# Substitutions in an antibody Fv against an alpha-isopropylmalate synthase regulatory domain

The surface covered by the antibody was largely helical, with aliphatic side chains interspersed with a few polar ones and a short loop where one helix ended. It belonged to an alpha-isopropylmalate synthase regulatory domain-containing protein from Acetobacterium.

Target sequence: MSSRSGSGVIDALYGAIMEAIGAPIELIDYRINSLSRGKGSLGKVTAQIRCDDQLFSGKAIEQDVMRASALALINAVNKMLLK

Starting Fv, with its heavy-chain and light-chain variable domains: VH: QVQLQESGPGLVKPSETLSLTCTVSGGSIIGALNHWGWIRQPPGKGLEWIGSISPTRRTYYNPSLKSRVTISVDTSKNQFSLKMNSMTAADTAVYYCARLSLDLDLLLEMLTDLPFEYWGQGTLVTVSS VL: QSALTQPPSVSGAPGQRVAISCTGSSANIGAGNLVHWYQQLPRTAPKLLIYGNDKRASGVPDRFSGSQSGTSASLVITGLQPEDEADYFCQSYDNSLNAKVFGTGTKVTVL

Co-folded model of the target and the binder:
Amino acid sequence: MSSRSGSGVIDALYGAIMEAIGAPIELIDYRINSLSRGKGSLGKVTAQIRCDDQLFSGKAIEQDVMRASALALINAVNKMLLK
Amino acid sequence: QVQLQESGPGLVKPSETLSLTCTVSGGSIIGALNHWGWIRQPPGKGLEWIGSISPTRRTYYNPSLKSRVTISVDTSKNQFSLKMNSMTAADTAVYYCARLSLDLDLLLEMLTDLPFEYWGQGTLVTVSS
Amino acid sequence: QSALTQPPSVSGAPGQRVAISCTGSSANIGAGNLVHWYQQLPRTAPKLLIYGNDKRASGVPDRFSGSQSGTSASLVITGLQPEDEADYFCQSYDNSLNAKVFGTGTKVTVL
């Protein structure tokens, strides 16, 4: 289970992206994994959305978790748009 | 770099329908960050937003024009289009197509009010008998 | 009547500072809606100059700056150059009109 305090900013970001896209897209899953190497940590975000009973996943790896989160959702939506 | 080019007739008779097409090159019309719009400018006057279309093909029209306007996308041709019914002399203008900017920096700032980042060169449409 | 009002013209000598106001209302800028600015050189399409009140578009020199306060916005050009002679338009969203709206436009003349 994800923490409420960390998800408040992510929820706002995802809300902004969904409003800009202009479609009813349901977020099904959101996961963050830390990928640490000695010189700096990277965050891997995986986002899964549902549209018309189909599932689409996107992921991104960035040092900034907000960037990774935005890109992961964008990548999921891009897969949806190409179907 | 994304480039936009308007095409269509330069002359339209009163009461007829204007049909314009914007061809997108240097990038795909498909994408979560790709919003497209039409703006017009009567000669020597200011700019008026006509309408926009979202990546999921939801349309947003200027309410002053909404009854006369249709915007659509043809992904197979990498194009989007404007139809405007019942043209009058007051509709004489340069018509611009544009891409609305929704980039990662705007999203990270949670800014959803989109600027017109890339513009076509414009095409003059004259409404005259 | 226009939702966003700009002075019809401003002028300055090369190297000087000019400011262009964009006066809105509680229905647009005063509602927290963003202001964008466009430069239109003679006989050309508009070009995005400033977005999100104060962010410069790619390739725009730092002598252009934007700001917003209350129901108004401002574009400032410092170190005015002859190539800055153009029309400038602000743009926002108006909640009452449910439309993107452009300002009335300002012609900048370099003396």
């Amino acid at each position: 289970m994800s923490s409420r305090s960390g998800s408040g900013v992510i929820d706002a970001l995802y809300g902004a992206i969904m409003e800009a896209i202009g479609a009813p897209i349901e977020l099904i899953d959101y996961r963050i994994n830390s990928l640490s190497r000695g010189k700096g940590s990277l965050g891997k975000v995986t986002a899964q959305i549902r549209c018309d009973d189909q599932l689409f996943s996107g992921k991104a790896i960035e040092q900034d978790v907000m960037r990774a989160s935005a890109l992961a959702l964008i990548n999921a939506v891009n897969k949806m748009l190409l179907k | 770099q994304v480039q936009l080019q308007e095409s269509g007739p330069g002359l339209v008779k009163p009461s007829e329908t204007l049909s314009l097409t914007c061809t997108v090159s240097g990038g795909s019309i498909i994408g979560a960050l790709n919003h497209w719009g039409w703006i017009r400018q009567p000669p020597g006057k200011g700019l008026e937003w006509i309408g926009s279309i979202s990546p999921t093909r939801r349309t947003y029209y200027n309410p002053s024009l909404k009854s006369r306007v249709t915007i659509s996308v043809d992904t197979s041709k990498n194009q989007f289009s404007l139809k405007m019914n019942s043209m009058t002399a007051a509709d004489t203008a340069v018509y611009y197509c544009a891409r609305l900017s929704l980039d990662l920096d705007l999203l990270l700032e949670m800014l959803t009010d989109l600027p017109f980042e890339y513009w076509g060169q414009g095409t003059l449409v004259t409404v005259s008998s | 009547q226009s939702a966003l009002t700009q002075p019809p013209s401003v002028s300055g000598a090369p190297g000087q500072r000019v400011a262009i106001s964009c006066t809105g209302s509680s229905a647009n800028i005063g509602a927290g809606n963003l202001v964008h600015w466009y430069q239109q050189l003679p006989r050309t399409a508009p070009k995005l100059l400033i977005y999100g009140n104060d962010k410069r578009a790619s390739g725009v020199p730092d002598r252009f700056s934007g700001s917003q306060s209350g129901t108004s916005a401002s574009l400032v050009i410092t170190g005015l150059q002859p190539e800055d002679e153009a029309d400038y338009f602000c743009q926002s969203y108006d909640n009452s009109l449910n439309a993107k709206v452009f300002g009335t436009g300002t012609k900048v003349t370099v003396l």

Residues are numbered sequentially along each chain. All structures were predicted, and every statement about binding was inferred from them without measurement.

At the start, heavy-chain CDR-H1 lay against target Ile74, Val77, Asn78, Leu81 and Leu82, and CDR-H2 met target Ile21 to Ala23. CDR-H3 spread over the helices bearing target Leu13 and Arg67. Each design was compared with its parent, the best sequence up to that point.

## Heavy-chain His35Ala

His35Ala in CDR-H1 was predicted to be harmless, but brought no gain and was not kept. Histidine had formed a hydrogen bond to the backbone of target Ala20, whereas alanine made no lasting contact. That bond apparently contributed little.

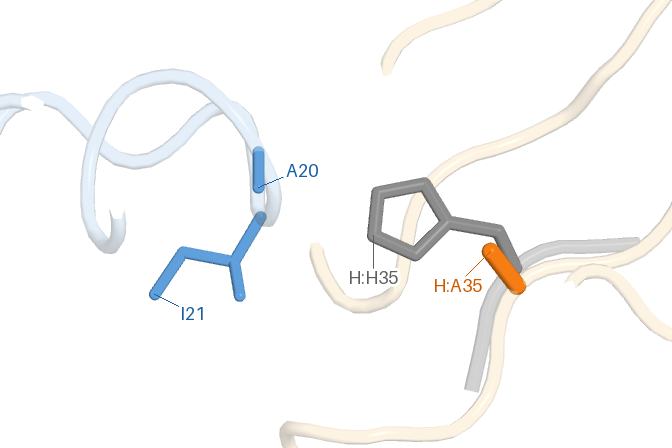
Heavy-chain His35Ala beside target Ala20 and Ile21, with the old side chain gray, the new one orange and target residues blue. These views use one predicted model apiece and draw its polar contacts as dashes; the text counts only contacts that most of the models share.

## Heavy-chain Pro55Phe

Pro55Phe in CDR-H2 ranked far worse than the parent. Proline had grazed target Ala20, Ile21 and Leu81; with phenylalanine, the antibody could not be placed reliably. The aromatic ring may have needed more room than the site offered.

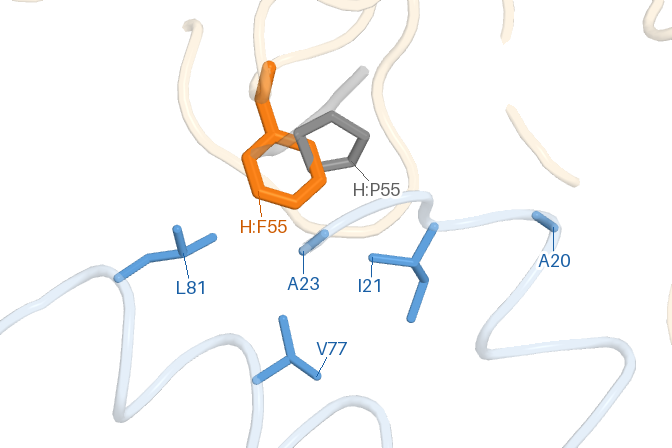
Heavy-chain Pro55Phe with target Ala20, Ile21, Ala23, Val77 and Leu81.

## Heavy-chain Pro55Val

Pro55Val was inferior by the score. Valine rested against target Leu81, and heavy-chain Ala32 gained contact with target Ile21. This added packing perhaps failed to compensate for losing proline's restraint on the loop backbone.

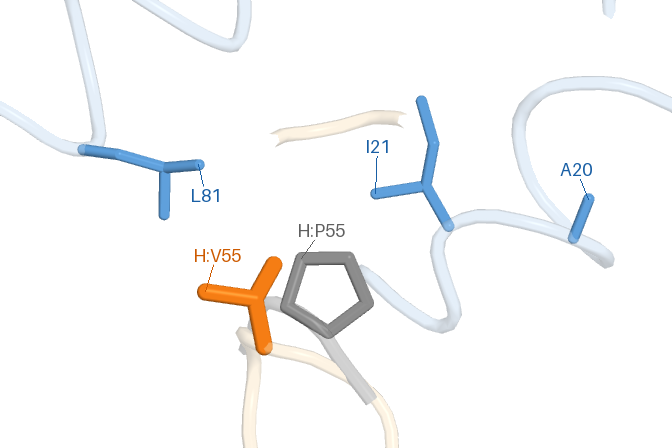
Heavy-chain Pro55Val with target Ala20, Ile21 and Leu81.

## Heavy-chain Gly31Trp

Gly31Trp in CDR-H1 ranked level with the parent, which was retained. Glycine had only brushed target Asn78 and Leu81, while tryptophan packed against Asn78. There was evidently space for a large ring, but no clear reward for it.

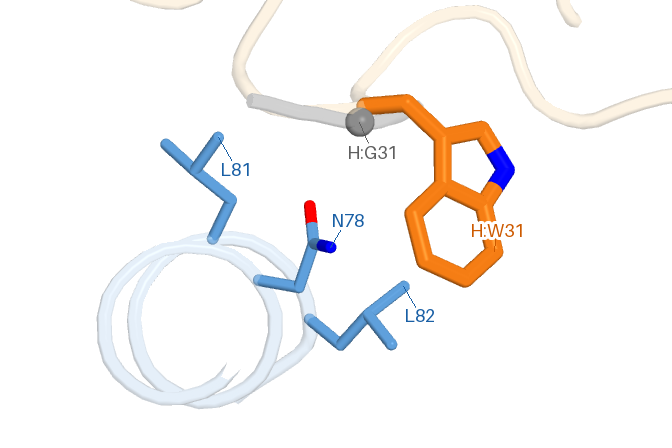
Heavy-chain Gly31Trp near target Asn78, Leu81 and Leu82.

## Heavy-chain Phe116Val

Phe116Val in CDR-H3 made little difference and was not adopted. Neither side chain touched the target consistently, which fitted the neutral result.

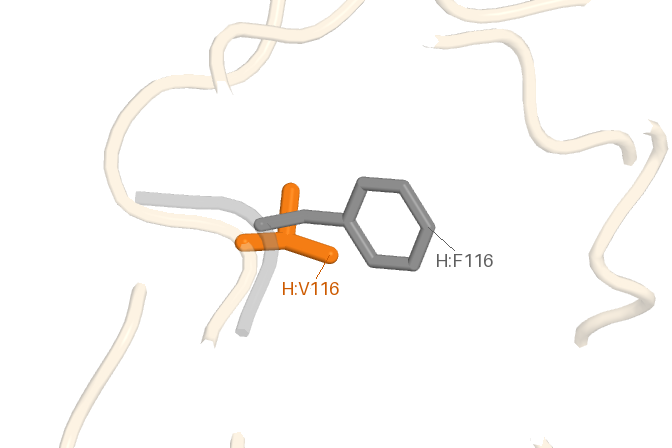
Heavy-chain Phe116Val, with no target residue close enough to show.

## Heavy-chain Thr112Met

Thr112Met in CDR-H3 was predicted to be harmful. Threonine had sat against target Ala16, and the variant gave no dependable binding geometry. A short side chain may suit this close approach to the helix better than a long, flexible one.

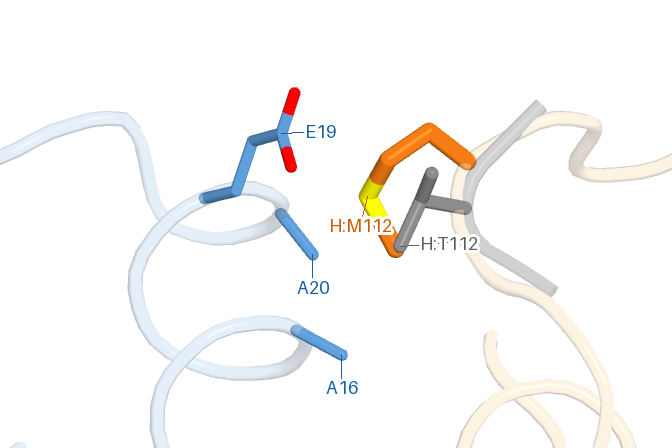
Heavy-chain Thr112Met with target Ala16, Glu19 and Ala20.

## Heavy-chain Pro55Leu/Thr56Ile

The CDR-H2 pair Pro55Leu/Thr56Ile ranked far worse. In the parent, beside the lightly touching proline, threonine had hydrogen-bonded to the backbone of target Ile21 and Gly22 and packed against Ala23. The new complex was too uncertain to interpret. Isoleucine lacks threonine's hydroxyl, but replacing the proline could equally have caused the decline.

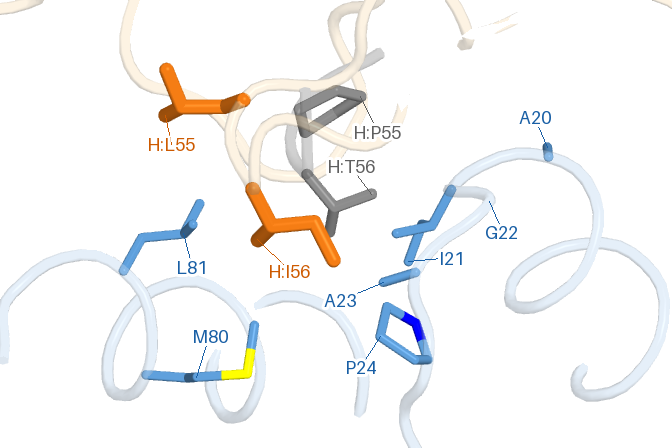
Heavy-chain Pro55Leu/Thr56Ile with target Ala20 to Pro24, Met80 and Leu81.

## Heavy-chain Gly31Asn

Gly31Asn ranked better, and this design became the parent. Like glycine, asparagine made only glancing contact with target Asn78 and Leu81, so the contacts did not explain the gain. An effect on the conformation of CDR-H1 was one possibility.

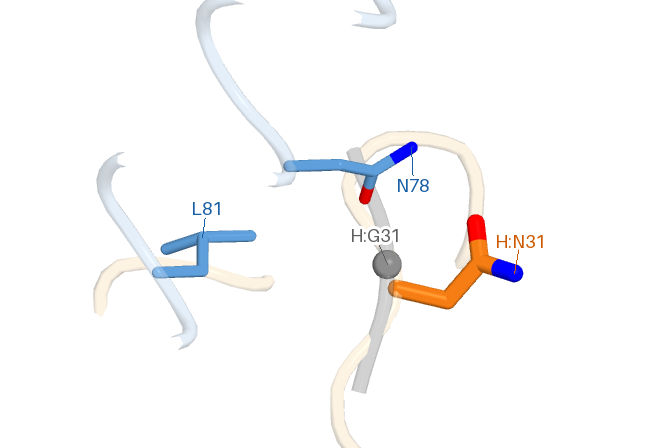
Heavy-chain Gly31Asn near target Asn78 and Leu81.

## Heavy-chain Asn31Leu/Pro55Tyr

Asn31Leu/Pro55Tyr was far inferior to the new parent. Asparagine had skimmed target Asn78 and Leu81, and proline by now packed against target Ile21; after their replacement, no trustworthy arrangement emerged. The resemblance to Pro55Phe cast suspicion on the tyrosine, although neither substitution was tested alone.

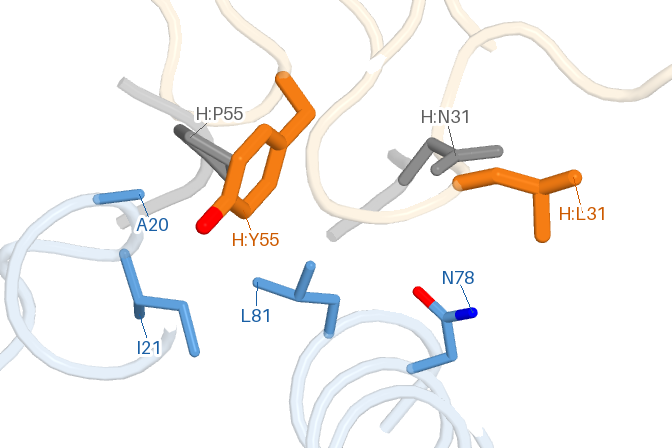
Heavy-chain Asn31Leu/Pro55Tyr with target Ala20, Ile21, Asn78 and Leu81.

## Heavy-chain Ala32Ser

Ala32Ser in CDR-H1 was predicted to be very harmful. Serine preserved alanine's packing against target Val77 and its backbone hydrogen bond to target Asn78, and added a side-chain bond to that asparagine. A hydroxyl must shed water to enter a mostly nonpolar site, and that cost may have exceeded the value of the new bond.

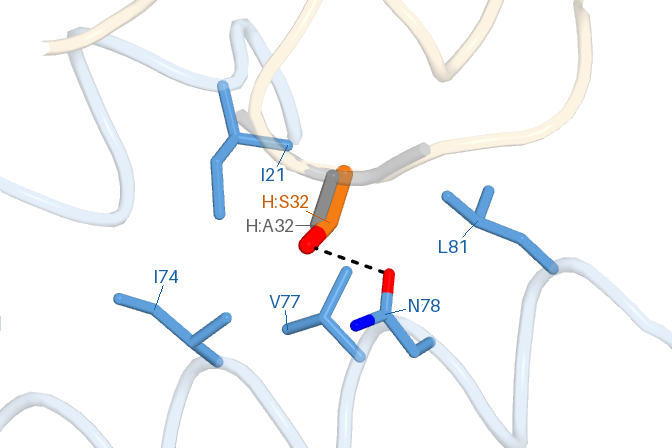
Heavy-chain Ala32Ser among target Ile21, Ile74, Val77, Asn78 and Leu81.

## Heavy-chain Met110Leu/Leu111Gln

Met110Leu/Leu111Gln in CDR-H3 was superior by the score, and both substitutions were carried forward. Methionine had contacted target Ala12, Leu13 and Ala16, of which leucine kept Ala12 and Leu13. Position 111 had no persistent target contact in either form. Leucine's lower flexibility or glutamine's compatibility with water might have helped, but their effects could not be separated.

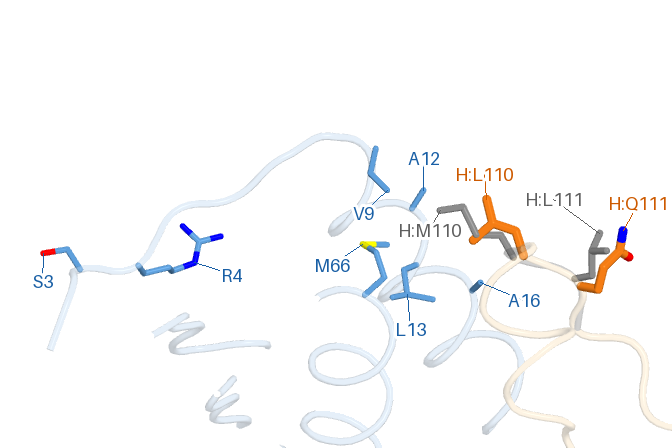
Heavy-chain Met110Leu/Leu111Gln with target residues including Val9, Ala12, Leu13, Ala16 and Met66.

## Heavy-chain Pro115Phe

Pro115Phe in CDR-H3 was predicted to be helpful and entered the parent. Neither residue engaged the target steadily, so the benefit was presumably indirect, perhaps arising from packing within the antibody.

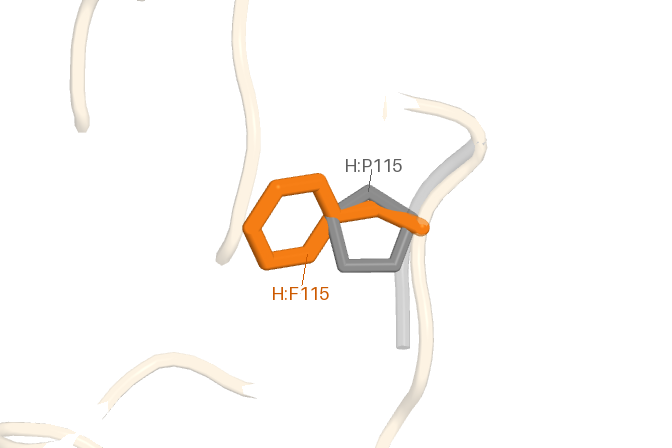
Heavy-chain Pro115Phe, with no target residue near enough to draw.

## Heavy-chain Ala32Tyr/Pro55Ser

With Ala32Tyr/Pro55Ser, the design ranked far worse. Tyrosine lay against target Ile74 and Asn78, giving up alanine's Val77 contact and backbone hydrogen bond. Serine met target Leu81 where proline had met Ile21. Heavy-chain Leu107 gained contact with target Ala16, but heavy-chain Ser54 and Thr56 lost their hydrogen bonds to the target Ile21 backbone. Together, the substitutions seemed to have displaced CDR-H2.

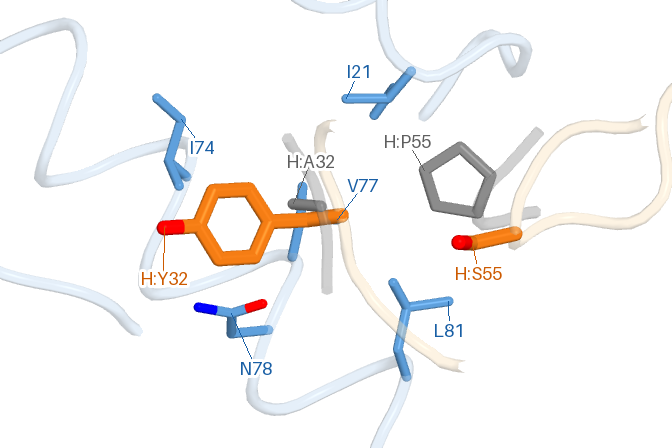
Heavy-chain Ala32Tyr/Pro55Ser with target Ile21, Ile74, Val77, Asn78 and Leu81.

## Heavy-chain Ala32Leu

Ala32Leu fell far below the parent. Leucine reached target Ile21 and Ile74 as well as Val77, but the backbone hydrogen bond to target Asn78 disappeared, and heavy-chain Pro55 lost its packing against target Ile21. Considered alongside serine, this suggested that position 32 needed to be both small and nonpolar.

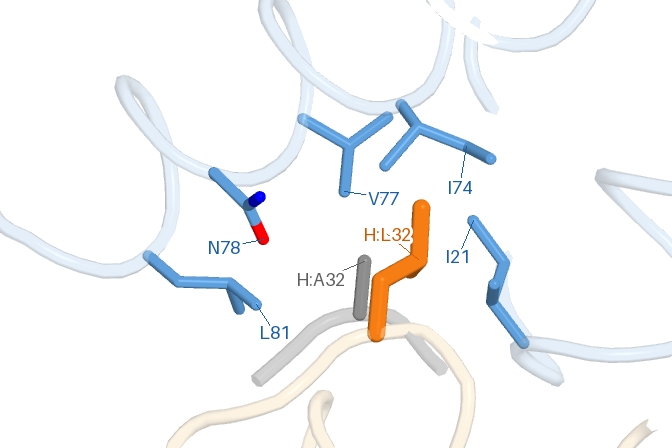
Heavy-chain Ala32Leu among target Ile21, Ile74, Val77, Asn78 and Leu81.

## Heavy-chain Ser54Gly

Ser54Gly in CDR-H2 left the ranking essentially unchanged and was not kept. Serine's hydrogen bond to the target Ile21 backbone vanished, and glycine supplied no regular contact. Heavy-chain Thr56 gained packing against target Gly22, which may have offset the loss.

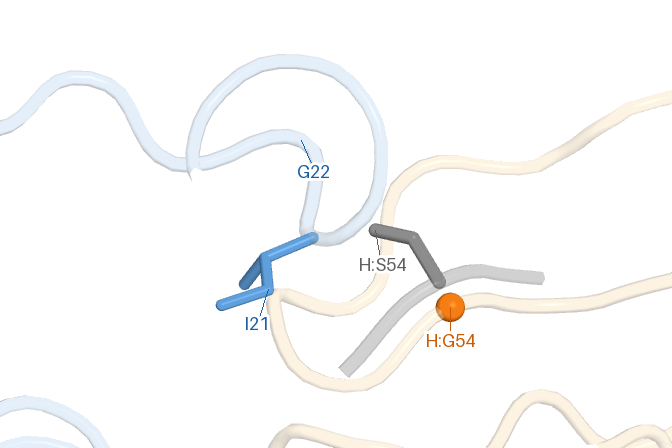
Heavy-chain Ser54Gly beside target Ile21 and Gly22.

## Heavy-chain Leu114Pro

Leu114Pro in CDR-H3 ranked better and was adopted. Neither residue held a contact with the target, but other positions shifted. Heavy-chain Thr56 gained a backbone-to-backbone hydrogen bond with target Ile21, while heavy-chain Leu110 and Thr112 reached target Ala16 and Glu19, respectively. Heavy-chain Leu107 lost contact with target Ile17. Proline restricts backbone rotation and may have favored a better-fitting loop shape.

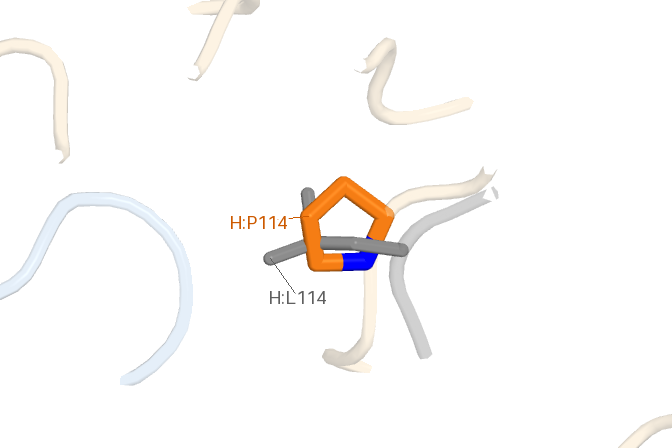
Heavy-chain Leu114Pro, with no target residue within drawing distance.

## Heavy-chain Leu108Phe

Leu108Phe in CDR-H3 was inferior to the parent. Phenylalanine touched target Leu13, Met66 and Arg67, just as leucine had. However, heavy-chain Leu104 lost its contact with target Arg67, and heavy-chain Leu110 its contact with target Leu13. The larger ring appeared to crowd its neighbors without finding new partners.

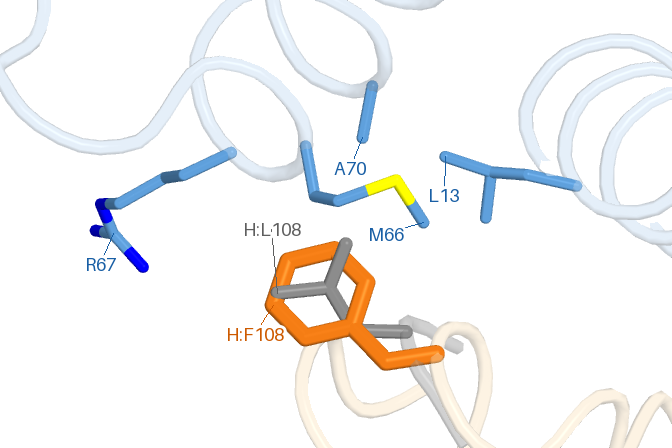
Heavy-chain Leu108Phe with target Leu13, Met66, Arg67 and Ala70.

## Heavy-chain Leu102Asp

Leu102Asp in CDR-H3 was predicted to be strongly harmful. Leucine had packed against target Ala20, which aspartate scarcely reached, and heavy-chain Thr112 lost its packing against target Glu19. A carboxylate is a poor partner for a methyl group, and repulsion from Glu19 may have added to the penalty.

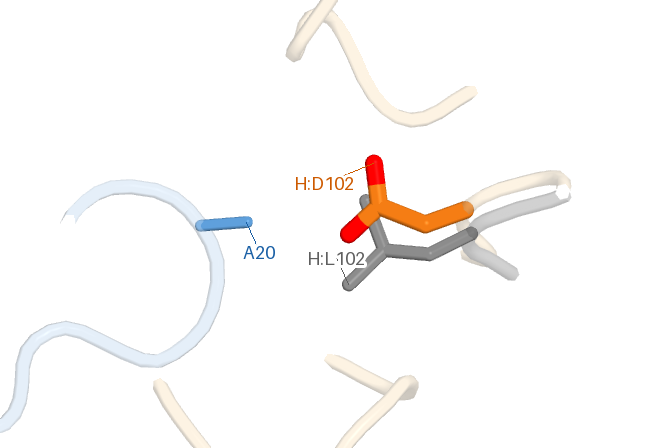
Heavy-chain Leu102Asp beside target Ala20.

## Heavy-chain Gly31Asn/Met110Leu/Leu111Gln/Leu114Pro/Pro115Phe

The best design combined Gly31Asn/Met110Leu/Leu111Gln/Leu114Pro/Pro115Phe with the original light-chain sequence. It ranked far better than the starting Fv, and its interface was predicted with confidence.

Final sequence: VH: QVQLQESGPGLVKPSETLSLTCTVSGGSIINALNHWGWIRQPPGKGLEWIGSISPTRRTYYNPSLKSRVTISVDTSKNQFSLKMNSMTAADTAVYYCARLSLDLDLLLELQTDPFFEYWGQGTLVTVSS VL: QSALTQPPSVSGAPGQRVAISCTGSSANIGAGNLVHWYQQLPRTAPKLLIYGNDKRASGVPDRFSGSQSGTSASLVITGLQPEDEADYFCQSYDNSLNAKVFGTGTKVTVL

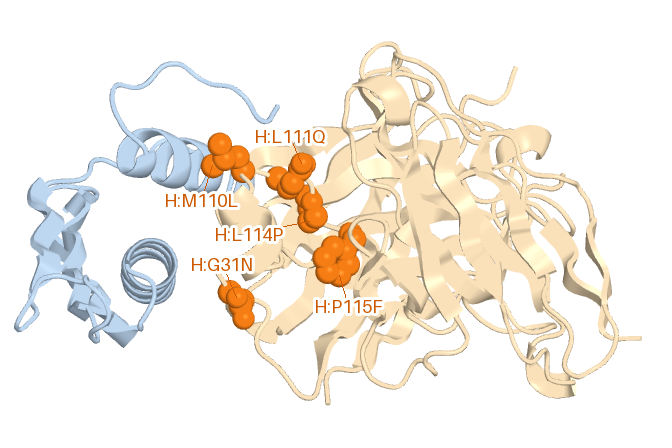
The whole final complex, with the target pale blue, the antibody pale orange and side chains that differ from the start as orange spheres.

## What the predictions favored on this target

The predictions favored aliphatic side chains against the target helices. Heavy-chain Ile30 covered target Leu81 and Leu82, and heavy-chain Leu33 met target Ile74. In CDR-H3, leucines at 102, 104, 108 and 110 covered the patch that included target Leu13, Ala20, Met66 and Leu71. Polar contacts accompanied this packing: heavy-chain Thr56 hydrogen-bonded to the target Ile21 backbone, heavy-chain Thr112 did so to target Glu19, and heavy-chain Asp105 formed a salt bridge with target Arg67. The hydrogen bonds from heavy-chain His35 and Ser54 appeared individually dispensable.

Among the heavy-chain residues tried, the predictions preferred alanine at 32, proline at 55 and threonine at 112. They argued against bulk or polarity at 32, replacement of Pro55, negative charge at 102, and larger side chains at 108 or 112. Apart from Met110Leu, the retained substitutions lay at positions with little or no target contact. The favored approach was therefore to preserve the compact, closely fitting contact residues and vary the loop positions around them.